# Editing a minibinder against dynein axonemal assembly factor 19

The starting design is a 70-residue minibinder that lays two helices against dynein axonemal assembly factor 19 from zebrafish (Danio rerio).

Target sequence: MENSDVINFSCLEKELHSALQADRKYQRENDAKFRALNQKVASYEEFRDIVLASHLKPLDRNDISGSPRKQPWNPVACRTNYVCASSEQVQPQLSEVQPRSASEFIRDWRRFAGCSFEKYSLLVSLGGEALQKIFSTEIGLGLLGEFLLILSQCLKSGDEDRVTGVLDGLSKTGRFSINLSLLSQAEQEACEELFNKLKVAAGECHPYKDNSNTSVVCEAGLTHMEDNKTDITTTLKELAGKYGTEK

Starting design: NDRREARKLIKQIIATTERLEKYIEQLIEEIESDNPDRHYIRRLIRLIQFIILILFRLFRKLIEAIEAMQ

Structure prediction before any mutation:
């Protein structure tokens, strides 16, 4: 029974409690590992070697099994590879890599400052699943509102399903309810406008009401394609509830 | 209307400030306890910092609402 004007601090309480439980569990597991490691190392030398290895490069089993040549600053083998690696400097991944973290995303986002369409393209091309993943901890105060403004302003015909997916992913980011409650009035209006545009696009296909009778047509196929349309409409309805735009 | 928005924001600021006070009291209690849990203290400080950021955002929104009045 939360008042719509009330900031939901209970989610912060849950985060705090969960984080403390994880910290204490991890501490107990680390202590057990450290005791087991000490007991396992019968000789002083073995213990010292394990500690040194874990501090220098905690590394990788390759050191033990293939010990060889993992040393990146030993250029002898690398020099041979350099000839090939130089041609490989093609950096195909570097220039095309989608952001994998909130920091990388925000860097790209700020690079497009003043460029609404490029920001829109970044959101739509990245997609809701990626946004949920990189902002799983929190999206950052103010950023949700910027996303809603851009999506509302730049919604391109044909992108409705993608934008719906983005909205779904954003609704699952960390501290979403708090971020939503802190939207400015302009951001709230943009959110309402965006959902109205998406609902109109879904409803503009009134022949789809015959297709909403597709369950009749789908009798023969059990086709989930028609379920997909129903799922999208249901998803929009659920999202409108999550974003507080059902009115 | 902008006056209703400002009143809502003031209520939210008050509630957020009360929550901030609650966590600061919890922080003091833990620091003064016989066996302070450093993880809990660190988590409380981070939570307090986030609530302060919320207050900054609420005040910014309040200023905007007041400026929109006439």
């Amino acid at each position: 029974m939360e008042n719509s004007d009330v900031i939901n601090f209970s989610c912060l309480e849950k985060e705090l409690h969960s984080a403390l439980q994880a910290d204490r569990k991890y501490q107990r597991e680390n202590d057990a590992k450290f005791r087991a490691l000490n007991q396992k190392v019968a000789s002083y030398e073995e213990f010292r070697d394990i500690v040194l290895a874990s501090h220098l490069k905690p590394l990788d089993r390759n050191d033990i099994s293939g010990s060889p040549r993992k040393q990146p600053w030993n250029p002898v083998a690398c020099r041979t590879n350099y000839v090939c690696a130089s041609s490989e400097q093609v950096q195909p991944q570097l220039s095309e890599v989608q952001p994998r973290s909130a920091s990388e995303f925000i860097r790209d986002w700020r690079r497009f400052a003043g460029c609404s369409f490029e920001k829109y393209s970044l959101l739509v091309s990245l997609g809701g699943e990626a946004l949920q993943k990189i902002f799983s901890t929190e999206i950052g105060l103010g950023l949700l509102g910027e996303f809603l403004l851009i999506l509302s302003q730049c919604l391109k015909s044909g992108d409705e399903d993608r934008v719906t997916g983005v909205l779904d992913g954003l609704s699952k980011t960390g501290r979403f309810s708090i971020n939503l409650s802190l939207l400015s009035q302009a951001e709230q209006e943009a959110c309402e406008e965006l959902f109205n545009k998406l609902k109109v696009a879904a409803g503009e296909c009134h022949p789809y009401k015959d297709n909403s009778n597709t369950s009749v047509v789908c009798e023969a196929g059990l086709t989930h394609m028609e379920d997909n349309k129903t799922d999208i409409t249901t998803t929009l309805k659920e999202l409108a509830g999550k974003y507080g735009t059902e009115k | 209307n902008d006056r209703r928005e400002a009143r809502k924001l003031i209520k939210q600021i008050i509630a957020t400030t009360e929550r901030l006070e609650k966590y600061i009291e919890q922080l003091i209690e833990e620091i003064e306890s016989d066996n302070p849990d450093r993880h809990y203290i660190r988590r409380l400080i981070r939570l307090i910092q986030f609530i302060i950021l919320i207050l900054f955002r609420l005040f910014r929104k309040l200023i905007e609402a007041i400026e929109a009045m006439q």

On helix 1, K8 and Q12 meet target D5, T16 and R19 rest on target F9, and R19, K22 and Y23 gather around target E13. On helix 2, R43 pairs with target D23, while L47, F50, I54 and L58 cover a hydrophobic surface that includes target L12, L141 and L182. Residues belong to the binder unless marked as the target's.

All structures and binding changes here come from computation, and none was measured in the lab.

## 1. What does R19Q/F50Y do?

R19Q/F50Y is predicted to strengthen binding and becomes the current lead. Q19 stays against target F9 and replaces the salt bridge to target E13 with a hydrogen bond. Y50 keeps target L12, L141 and R175 as neighbors but trades target I178 for E138, a mixed environment that may suit a ring with a polar tip. Either edit could be responsible.

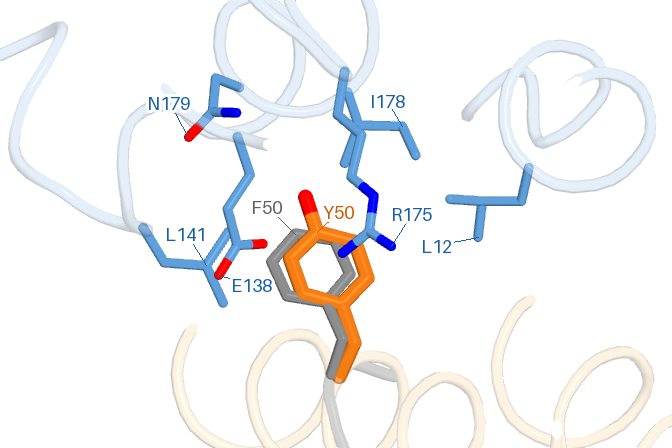
F50Y, with the old side chain gray, the new one orange, and target residues including L12, E138, L141 and R175 blue. Throughout, dashed lines are the polar contacts of just the one model drawn; some don't hold up in repeat predictions, and the text doesn't count them.

## 2. How does R46L fare on helix 2?

R46L ranks far lower, so the current lead stays. R46 has no stable contact with the target, yet the variant cannot be placed reliably. The contacts do not explain this loss.

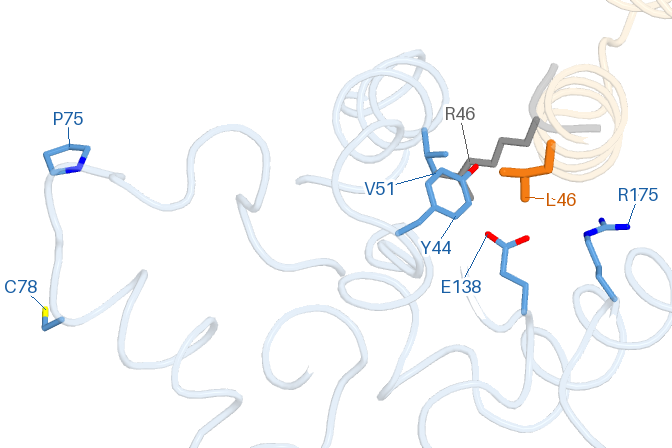
R46L, shown with target residues including E138 and R175.

## 3. What comes of K8N/Y40R?

K8N/Y40R leaves predicted binding about the same and is set aside. N8 gives up lysine's salt bridge to target D5, while R40 keeps tyrosine's contact with target L20 but loses target L16. Neither lost contact seems essential, although the edits could offset each other.

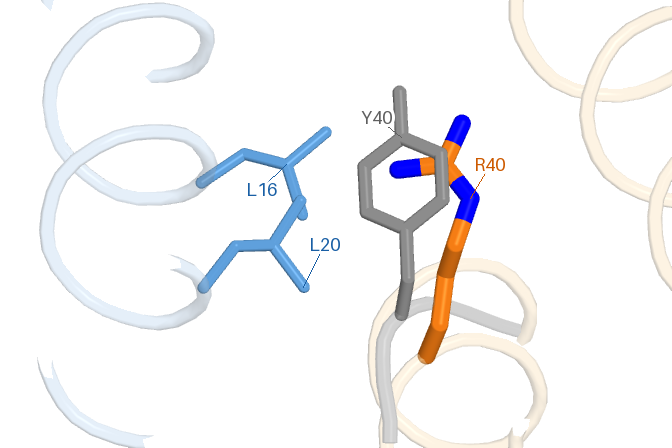
Y40R beside target L16 and L20.

## 4. Where does K8H/L53V rank?

K8H/L53V ranks far below the current lead, with no dependable binding position. Histidine is shorter than lysine and mostly neutral, so it may pair poorly with target D5. Valine has less reach toward target L141, which L53 touches. Their effects cannot be separated.

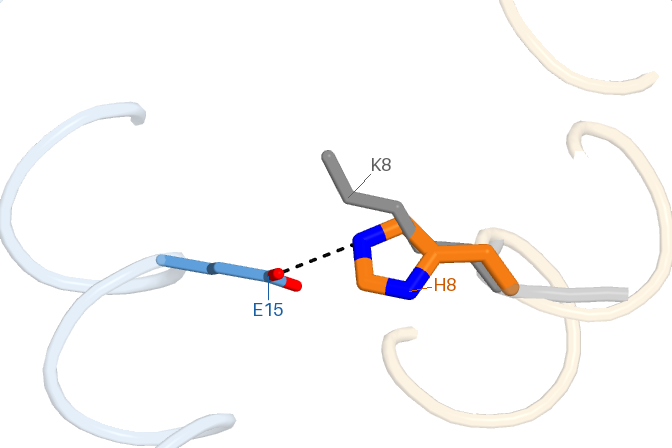
K8H, shown with target E15.

## 5. What happens with Q19I?

Q19I is expected to reduce affinity sharply and is dropped. Glutamine lies against target F9 while hydrogen bonding to target E13. Isoleucine offers no polar group, which may be a liability beside that acid, though its own placement is uncertain.

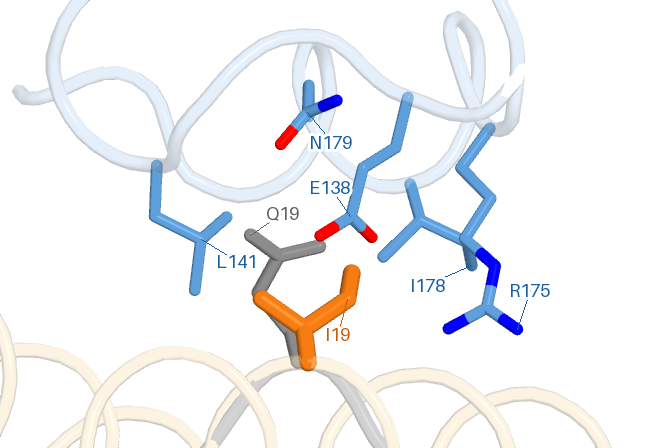
Q19I, with target residues including E138, L141 and R175.

## 6. How does helix 1 take T16E?

T16E is predicted to impair binding severely, leaving the current lead in place. Threonine sits against target F9, and a longer, charged side chain plausibly fits badly beside that ring. No reliable structure confirms this.

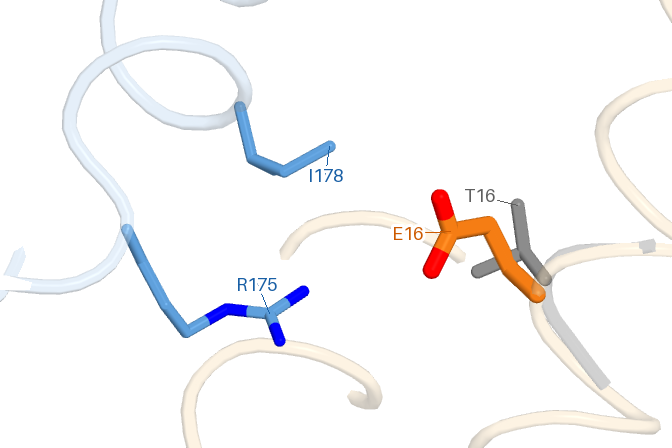
T16E, shown with target R175 and I178.

## 7. What does the charge reversal K22E do?

With K22E, predicted binding is much weaker, and the edit is discarded. K22 forms a salt bridge with target E13, so glutamate would bring two negative charges together. Repulsion is a likely cause, although the variant's position is unresolved.

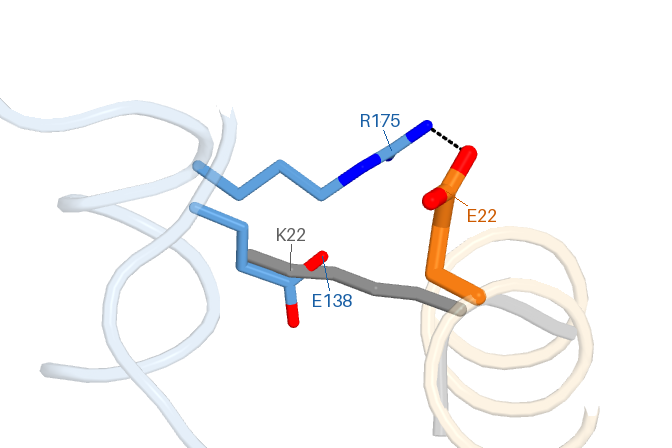
K22E, shown with target E138 and R175.

## 8. What follows from Y23V/R57S?

Y23V/R57S ranks far lower and is not kept. Y23 hydrogen bonds to target E13, and R57 lies across target L141 and L182. The shorter replacements may fail to reach those partners, but no trustworthy arrangement emerges and neither edit is isolated.

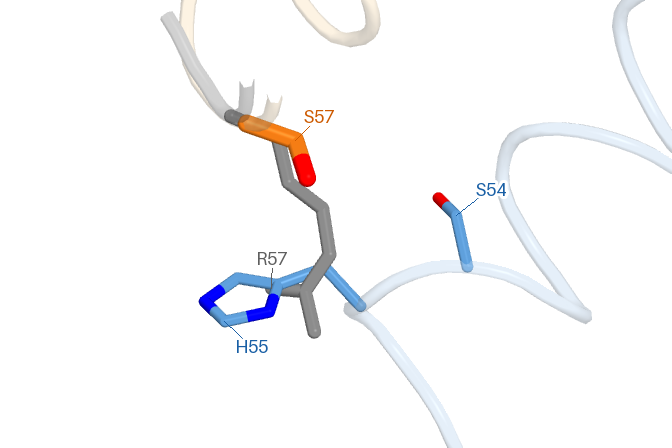
R57S, shown with target S54 and H55.

## 9. How does K8H/L44I compare?

K8H/L44I is predicted to weaken binding greatly and is rejected, its placement unclear. K8 pairs with target D5, whereas L44 only grazes target L16. Histidine at position 8 now features in two steep losses, though never alone. Losing the salt bridge seems an insufficient explanation, since the K8N variant tolerates that.

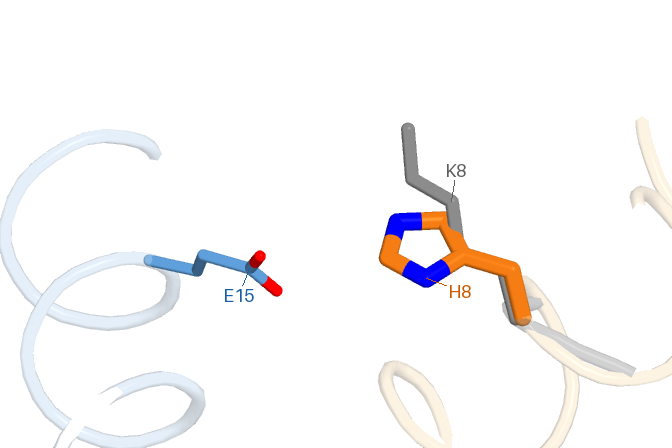
K8H in this variant, shown with target E15.

## 10. What is the effect of H39N?

H39N is expected to enhance affinity, and this variant becomes the current lead. Near the start of helix 2, histidine and asparagine both merely brush target D23, so the contacts leave the gain unexplained.

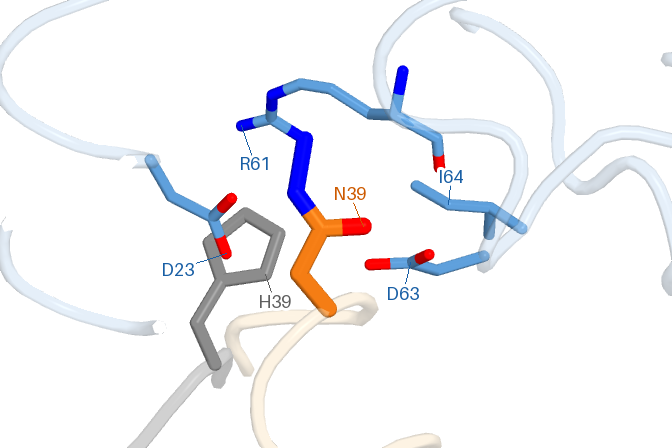
H39N with target D23, R61, D63 and I64.

## 11. What does Q12L/A15Q change?

Q12L/A15Q falls far lower in the ranking and is left behind, with no credible docking position. In the current lead, Q12 rests on target I7 and A15 skims target F9. Leucine removes hydrogen bonding capacity and glutamine adds bulk, and this variant alone cannot tell which matters.

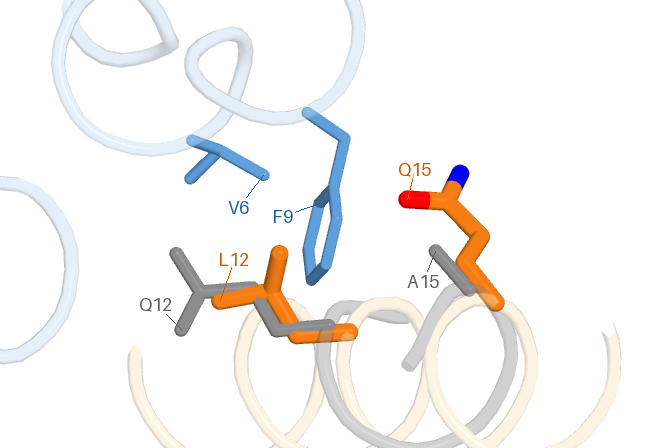
Q12L/A15Q with target V6 and F9.

## 12. How does helix 2 respond to R43M/L44V?

A large drop in affinity is predicted for R43M/L44V, so the current lead stands. R43 touches target A19 and forms a salt bridge with target D23, which methionine cannot make. L44 has little contact with target L16, but valine is less favorable in a helix. Without a dependable structure, both explanations remain open.

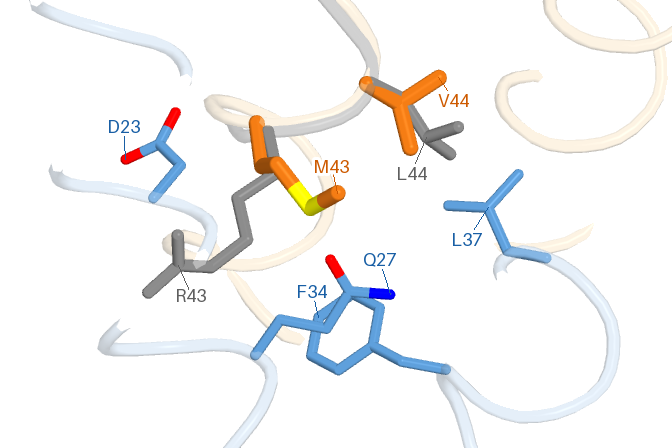
R43M/L44V with target residues including D23 and Q27.

## 13. What does Q26R/K61M bring?

Q26R/K61M is predicted to improve binding and becomes the current lead. Where Q26 only grazes target L16, R26 forms a salt bridge with target E13, while Q19 and K22 lose their bonds to that acid. M61 replaces lysine's hydrogen bonds to the backbone of target L182 and L183 with nonpolar contact against target L182. Nearby, R57 gains a backbone hydrogen bond to target L182 and a salt bridge with target E187.

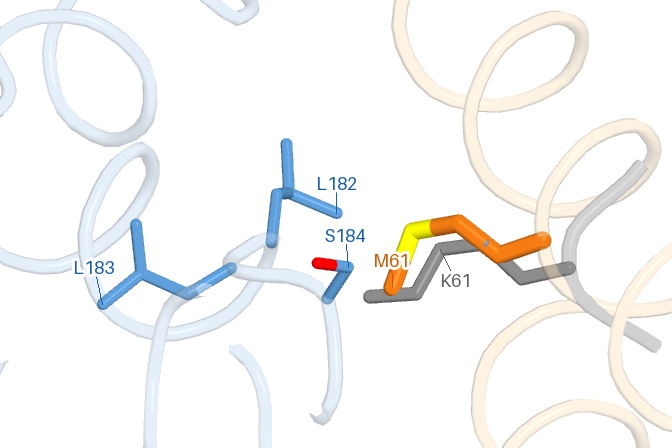
K61M beside target L182, L183 and S184.

## 14. What happens when Q19N shortens the side chain?

Q19N makes little difference to predicted binding and is not adopted. Asparagine still meets target F9, and K22 regains its salt bridge with target E13. Set beside Q19I, this suggests that polarity matters more here than exact length.

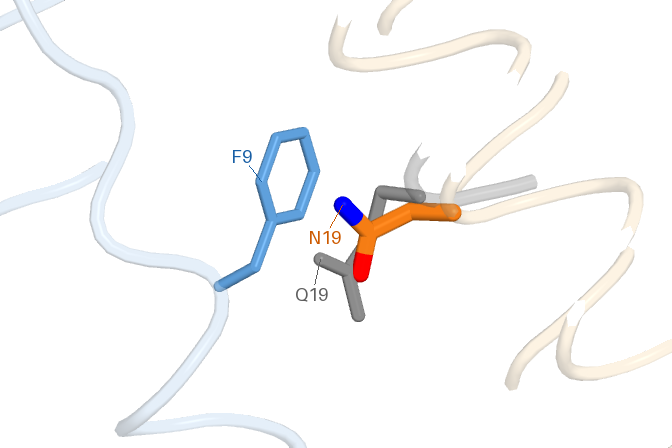
Q19N beside target F9.

## 15. What does the reversion M61K show?

M61K ranks slightly lower, so methionine stays. Lysine recovers its hydrogen bonds to the backbone of target L182 and L183, while R57 loses its own to target L182. This single edit isolates a small advantage for methionine, perhaps because it packs against the leucine without competing with R57.

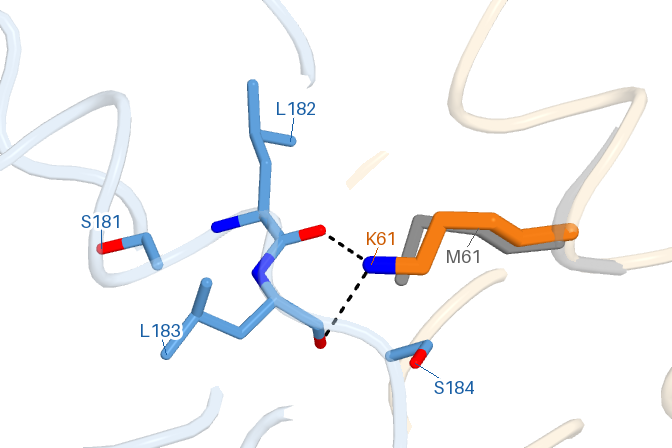
M61K with target S181, L182, L183 and S184.

## 16. How does A15Q/T16A play out?

A15Q/T16A is expected to enhance affinity slightly and is carried forward. Unlike alanine, Q15 settles against target I7 and F9 and hydrogen bonds to the backbone of target I7. A16 retains little of threonine's contact with target F9. The new bond may help, but the edits share the credit. Since Q15 is tolerated here, Q12L becomes the likelier culprit in variant 11, unless Q15 needs the smaller neighbor.

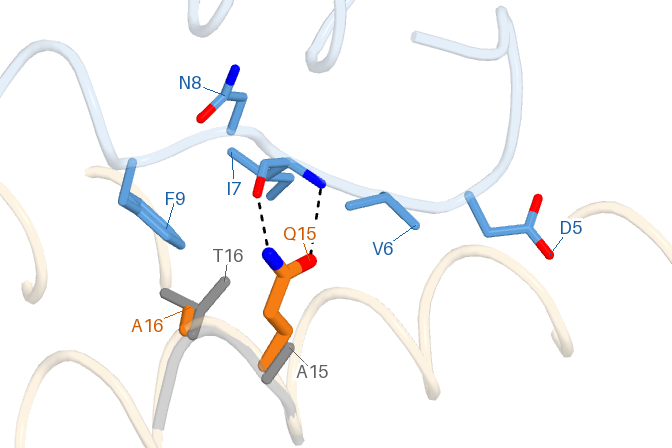
A15Q/T16A along target residues D5 through F9.

## 17. Where does R26V/M61L land?

R26V/M61L ranks about level with the current lead, which is retained. V26 loses the salt bridge to target E13, but K22 picks it up, possibly compensating. L61 touches target L182 as methionine does and also reaches target S184.

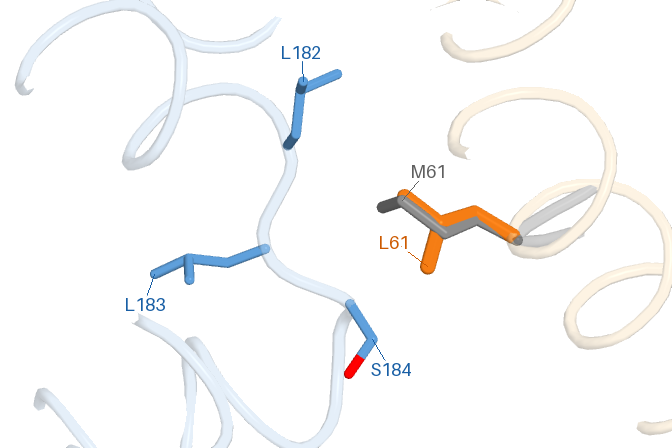
M61L beside target L182, L183 and S184.

## 18. What does D37Y do in the loop?

D37Y is predicted to strengthen binding slightly and is kept. In the current lead, D37 no longer holds its original salt bridge to target R24. Tyrosine rests against that arginine, whose flat charged group may suit an aromatic ring. Elsewhere, Y50 gains contact with target E138 and Y23 loses its hydrogen bond to target E13.

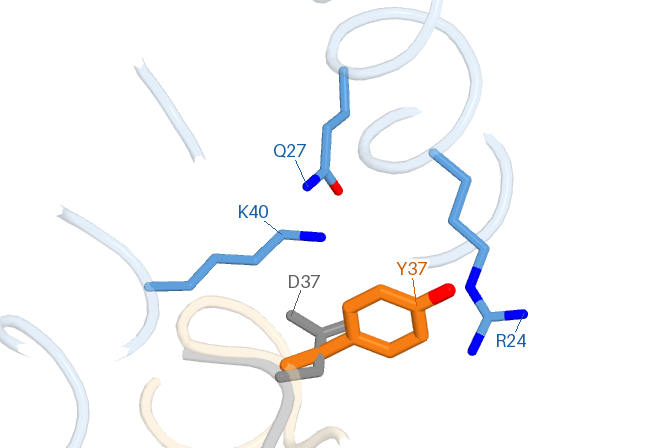
D37Y with target R24, Q27 and K40.

## What this target wants from a binder

The best design is variant 18, which carries A15Q/T16A/Q19 in helix 1 along with its other inherited edits, in full A15Q/T16A/R19Q/Q26R/D37Y/H39N/F50Y/K61M. It ranks far higher than the start, and its interface is predicted with confidence.

Final design: NDRREARKLIKQIIQATEQLEKYIERLIEEIESDNPYRNYIRRLIRLIQYIILILFRLFRMLIEAIEAMQ

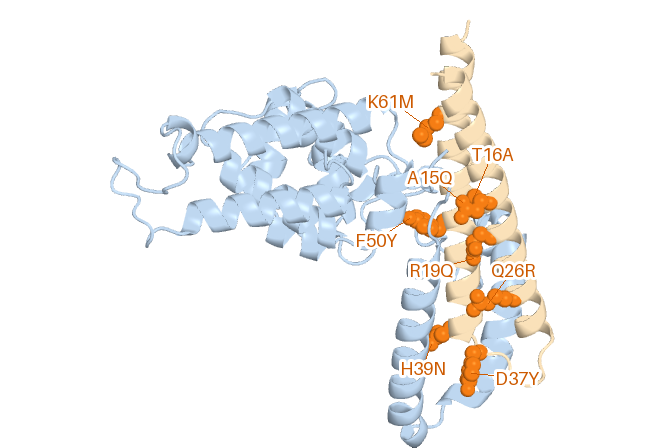
The final complex, with the target pale blue, the binder pale orange and the changed side chains as orange spheres.

On helix 2, the predictions favor a hydrophobic face. L47, I51, I54 and L58 cover target F9, L12, L16, L141 and L182, with Y50 bridging nonpolar and charged neighbors and methionine slightly preferred to lysine at 61. R43 and R57 flank this face, pairing with target D23 and E187. Around the loop, tyrosine is favored at 37 and asparagine at 39.

On helix 1, they favor glutamines at 12 and 15 that bond to the target's backbone, a small uncharged residue at 16, a polar amide at 19, and a positive charge reaching target E13 from 22 or 26.

They argue against glutamate at 16 or 22, isoleucine at 19 and leucine at 46. K8H, Q12L, Y23V, R43M, L44I, L44V, L53V and R57S also warrant caution, although each appears only alongside another edit.